# Mutating a minibinder against ribonuclease VapC

The target was ribonuclease VapC from a Betaproteobacteria bacterium.

Target sequence: MPGELVVDSGFLIGLFDETDPLHSRCRDFLRDYRGRFLTTEAVLTEALALLSHVQQSRCLDWLGDAAQAGLLIVDREPVDFRAVEKLARKYADQPMDFADASVVLLAHRSGIREILTADRRDFAVYRISGRTRFIDILAGDQ

Starting binder: MELTLEEYREEYEKNLRKLWKIAFDKLREIFDFIAEKGGNLTEEDKKKLAELKEKFKKFVKFRKSVEERLENGEPPKDLIEFLEQ

All structures and mutation effects described here came from computation, and none was measured in an experiment.

## E13->I and L16->E

Mutating E13->I and L16->E together in the binder's first helix lowered predicted affinity relative to the starting design. E13 had made no steady contact, and L16 had only grazed target M1. The mutant could not be placed reliably on the target, so the contacts did not reveal which mutation was responsible.

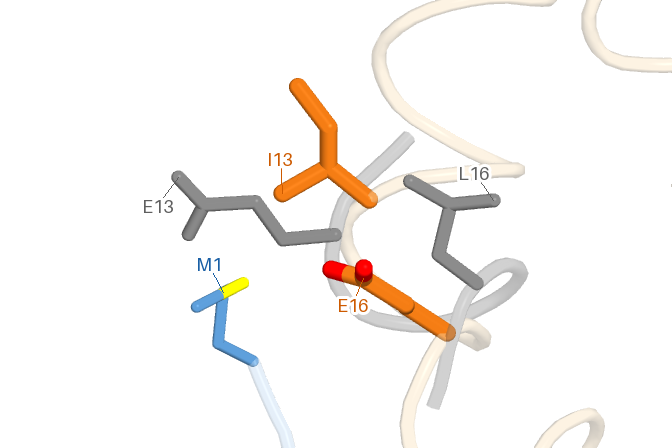
L16->E and E13->I near target M1, with old side chains in gray, new ones in orange and target residues in blue. The close-ups each come from a single predicted structure, whose polar contacts are dashed; only those that persist from model to model count as bonds in the text.

## R63->L

With R63->L in the binder's second helix, predicted binding was greatly reduced. Arginine had formed a hydrogen bond to the backbone of target A69. A leucine side chain cannot do so, which may explain the drop, although the mutant complex was too uncertain to inspect.

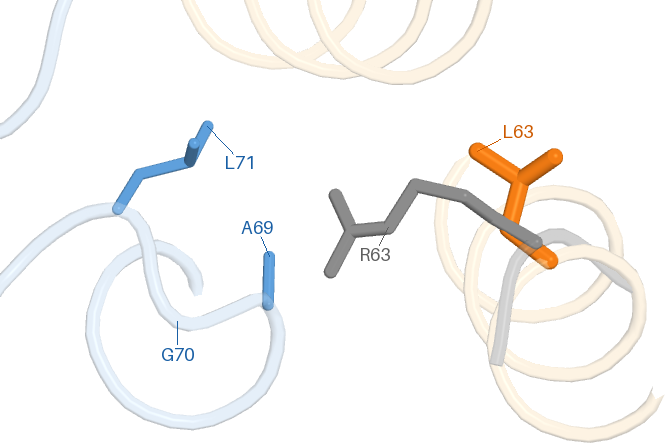
R63->L beside target A69, G70 and L71.

## R17->I

The first-helix mutant R17->I scored below the current lead, still the starting design. R17 had no consistent partner on the target, and the mutant gave no dependable bound structure, leaving the loss unexplained.

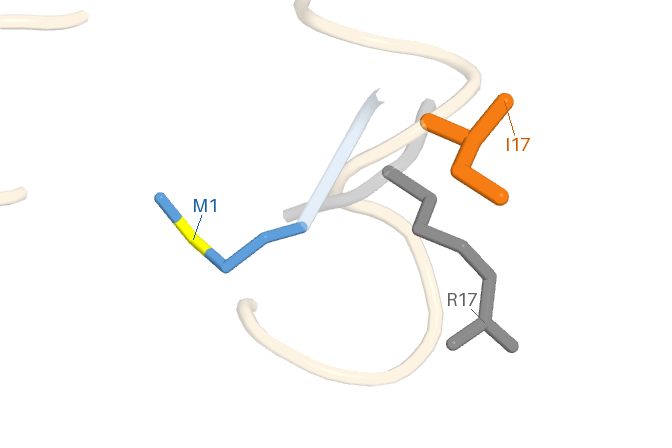
R17->I shown with target M1.

## R17->V

R17->V was expected to hurt binding severely. Again, no trustworthy complex emerged. Valine and isoleucine both branch at the beta carbon and suit helices less well than arginine, so both may have unsettled the binder's helix. Losing the charge could also have mattered.

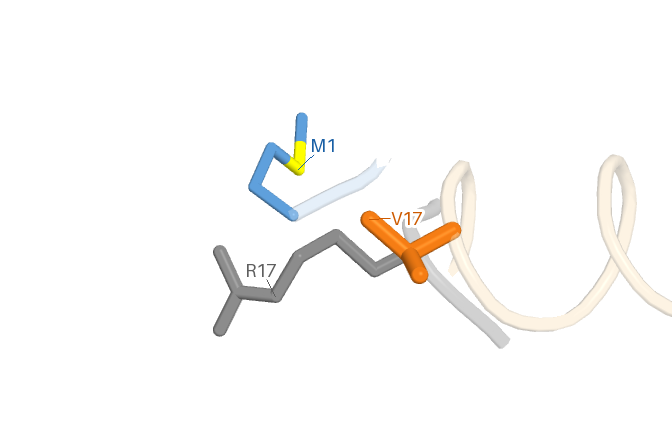
R17->V shown with target M1.

## F24->R

Predicted affinity was much lower after F24->R in the first helix. Phenylalanine had rested against target P2, R34, G35 and L71. The arginine's placement was uncertain, but a positive charge probably suited this partly nonpolar patch poorly, especially beside target R34.

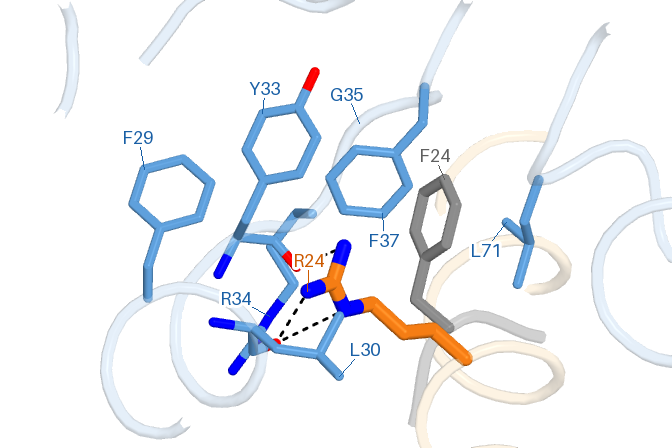
F24->R among target L30, Y33, R34, G35, F37 and L71.

## F31->I

The F31->I mutant scored far below the current lead. From the first helix, F31 had reached a hydrophobic cluster of target L15, F16, L30 and W62. The shorter isoleucine presumably could not fill the ring's space, though there was no reliable model to check this against.

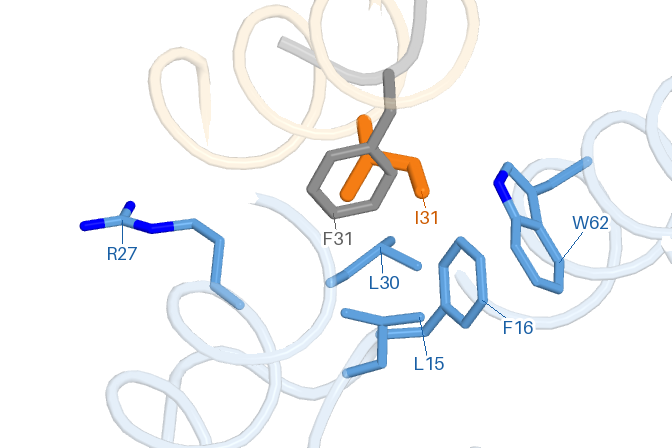
F31->I facing target L15, F16, R27, L30 and W62.

## K53->R and K64->R

Combining K53->R and K64->R in the second helix reduced predicted binding. K53 had formed salt bridges with target D61 and D65, and K64 a hydrogen bond to the backbone of target Q68. Preserving charge was evidently not enough, but with the mutant's binding mode unresolved, neither mutation could be singled out.

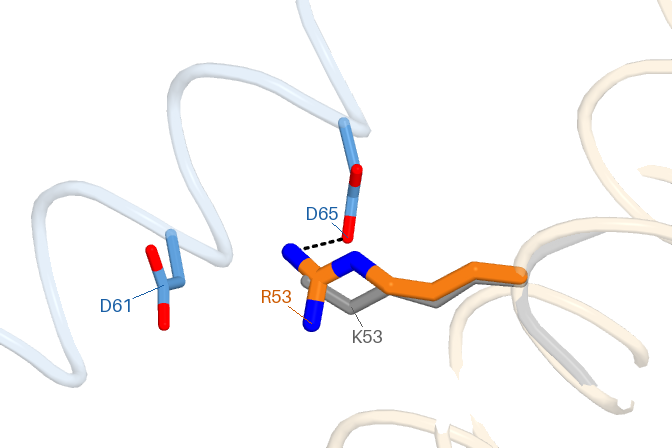
K53->R opposite target D61 and D65.

## F24->W

F24->W raised predicted affinity, and this mutant replaced the starting design as the current lead. Tryptophan kept contact with target R34, G35 and L71, left P2, and reached L30, Y33, F37 and W62. It also donated a hydrogen bond to the backbone of target G35.

Nearby contacts shifted: binder K21 came to lie against target R34, while binder D25 lost its salt bridge to that residue. The larger ring and its NH group apparently outweighed this loss. Arginine can also donate hydrogen bonds, so its earlier result suggested that a broad aromatic surface mattered here.

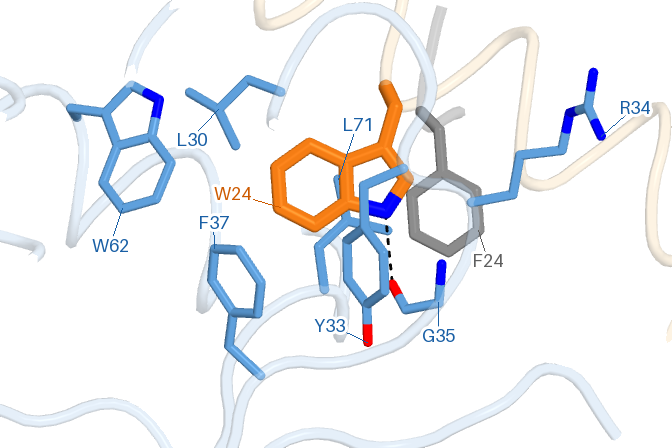
F24->W among target L30, Y33, R34, G35, F37, W62 and L71.

## K64->H

Predicted binding was essentially unchanged by K64->H, which was not kept. Histidine still touched target A69 but gave up the hydrogen bond to the backbone of target Q68, suggesting that this bond contributed little.

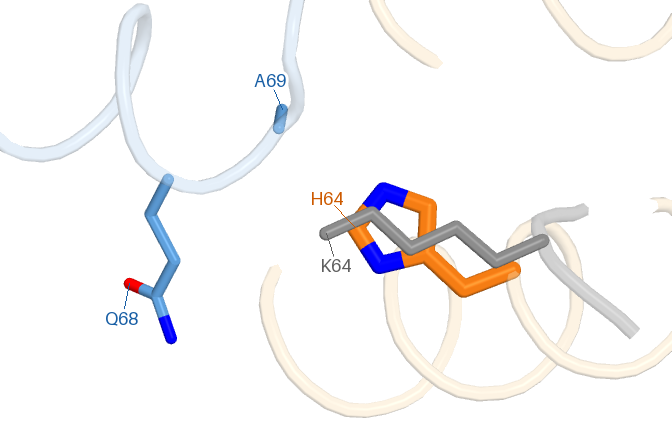
K64->H next to target Q68 and A69.

## W20->Y

The first-helix mutation W20->Y was expected to help, and it joined W24 in the current lead. Tyrosine retained contact with target P2, R34, R36 and L71 and lost G35. No new contact explained the gain; perhaps the smaller ring fitted more easily one helical turn from the bulky W24.

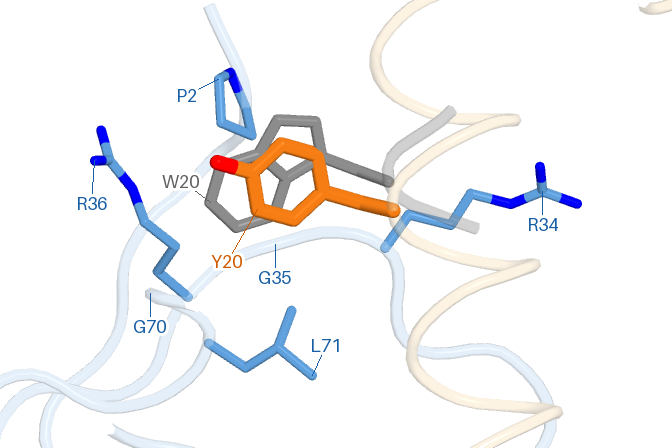
W20->Y with target P2, R34, G35, R36, G70 and L71.

## K21->D and W24->F

Together, K21->D and W24->F lowered predicted affinity sharply, and both were discarded. K21 had hydrogen-bonded to the backbone of target R31 and leaned on R34, which aspartate only brushed. Phenylalanine lost tryptophan's contacts with target L30, Y33, F37 and W62, along with the bond to G35.

Gains elsewhere, including a restored salt bridge from binder D25 to target R34, did not compensate. Given the earlier F24->W result, the reversal probably contributed, but the share due to K21->D was unknown.

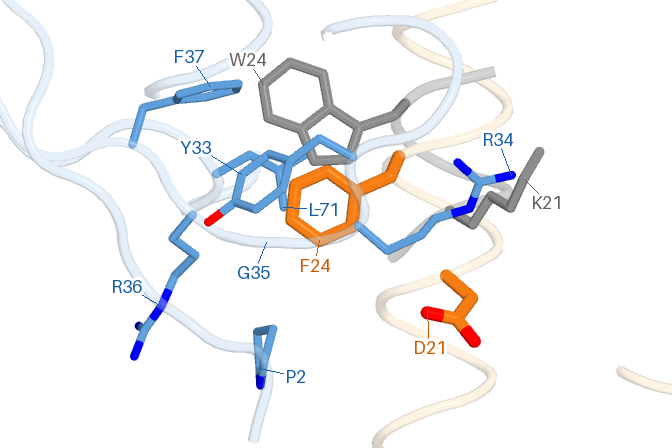
W24->F and K21->D near target P2, Y33, R34, G35, R36, F37 and L71.

## R28->N and R63->K

The mutant carrying R28->N and R63->K scored above the current lead and took its place. In the first helix, R28 had only skimmed target R31, whereas N28 hydrogen-bonded to the backbone of target L30. K63 preserved the bond to the backbone of target A69, and binder D25 regained its salt bridge with target R34.

A short, neutral amide plausibly suited this arginine-rich stretch of the target better than another positive charge, but neither mutation was tested alone.

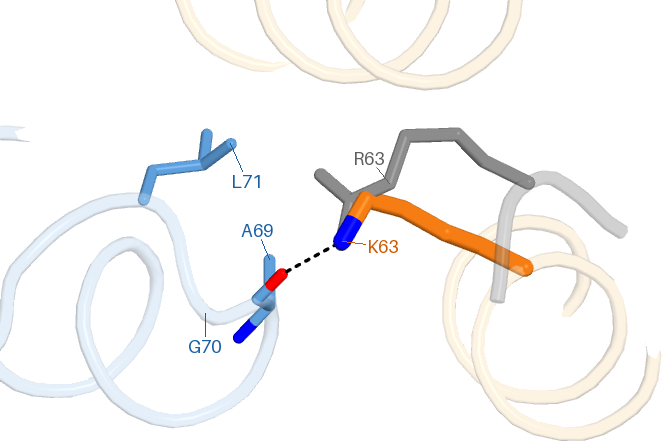
R63->K beside target A69, G70 and L71.

## A35->M and E54->K

A35->M with E54->K left predicted affinity about level, so the current lead stayed. At first-helix position 35, methionine lay against target F16, E18 and R58, where alanine had hardly reached the surface. Second-helix position 54 made no lasting contact with either side chain. The added packing may have been offset by losses, including the salt bridge from binder D32 to target R27.

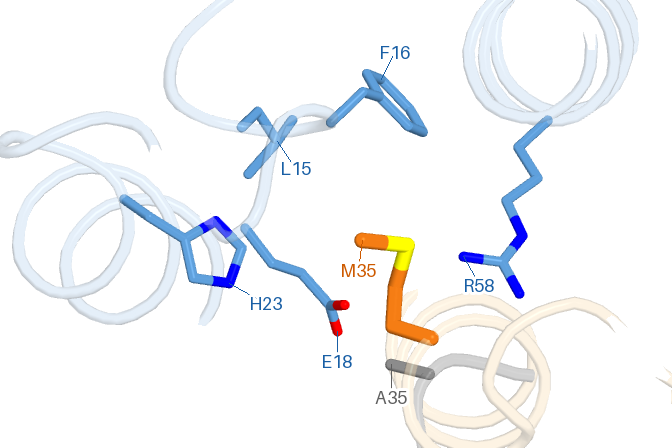
A35->M near target L15, F16, E18, H23 and R58.

## V60->A

V60->A in the second helix was expected neither to help nor to hurt, and was not carried forward. Alanine met target Q68 and A69 as valine had, so the extra methyl groups seemed dispensable.

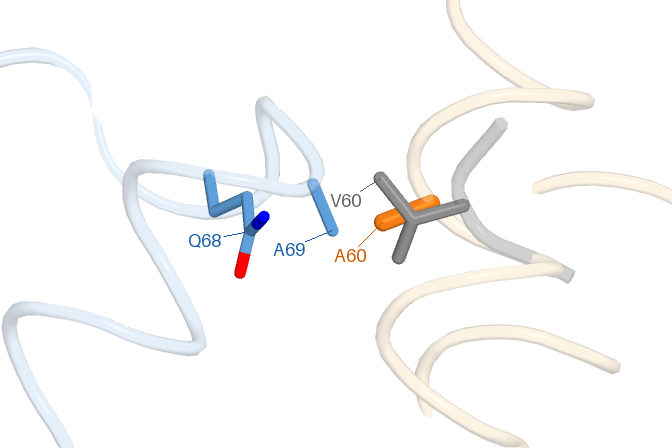
V60->A against target Q68 and A69.

## I34->V

The first-helix mutant I34->V scored about even with the current lead and was set aside. Both side chains rested on target R58, suggesting that the shorter one sufficed.

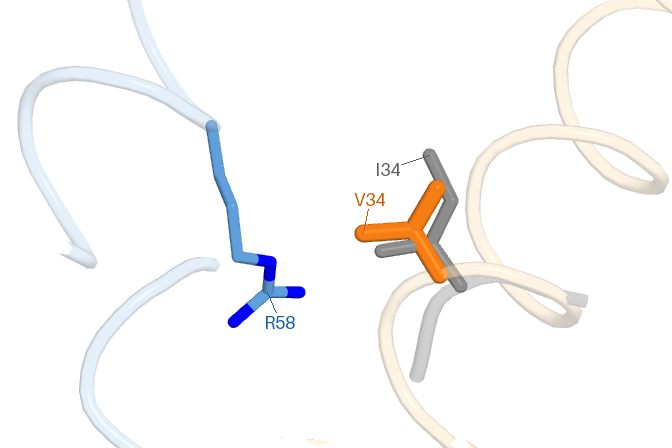
I34->V beside target R58.

## K21->A

After K21->A, predicted binding was much the same, and the current lead was retained. Alanine still contacted target R34, and binder L16 gained contact with target P2. The lysine's charge therefore appeared unnecessary in this design, although that did not show whether a negative charge would be tolerated.

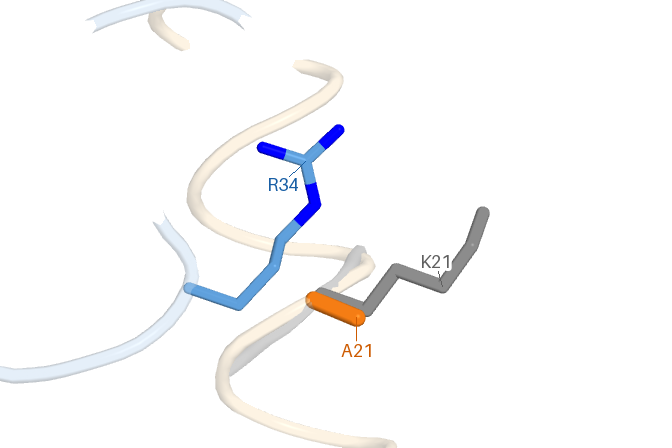
K21->A beside target R34.

## The best design

The best design carried W20->Y, F24->W, R28->N and R63->K. Its predicted affinity was far higher than that of the starting binder, and its interface was modelled with confidence.

Final sequence: MELTLEEYREEYEKNLRKLYKIAWDKLNEIFDFIAEKGGNLTEEDKKKLAELKEKFKKFVKFKKSVEERLENGEPPKDLIEFLEQ

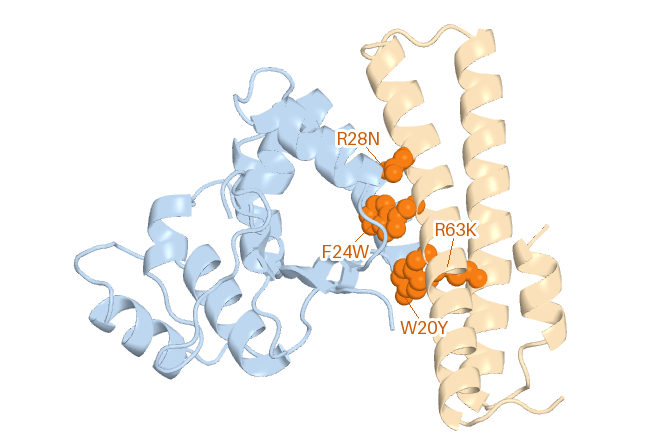
The whole final complex, with the target in pale blue, the binder in pale orange and side chains that differ from the start as orange spheres.

## What this target wants from a binder

The predictions favored a row of aromatic residues on the binder's first helix. These were tyrosine at 20 against target P2, R36 and L71; tryptophan at 24, reaching target F37 and W62 and bonding to the G35 backbone; and phenylalanine at 31 against target L15, F16 and L30.

Around this core, the favored design bonded to the target backbone through N28 and K63, which were introduced only as a pair. It also matched charges: binder D25 with target R34, binder D32 with target R27 and R31, and binder K53 with target D61 and D65. Binder positions 21, 34 and 60 tolerated smaller side chains, and 64 tolerated histidine.

The predictions disfavored arginine at binder position 24, isoleucine at 31, leucine at 63, and isoleucine or valine at 17, even though that position lacked steady target contact. They also argued against three pairs: E13->I with L16->E, K53->R with K64->R, and K21->D with W24->F.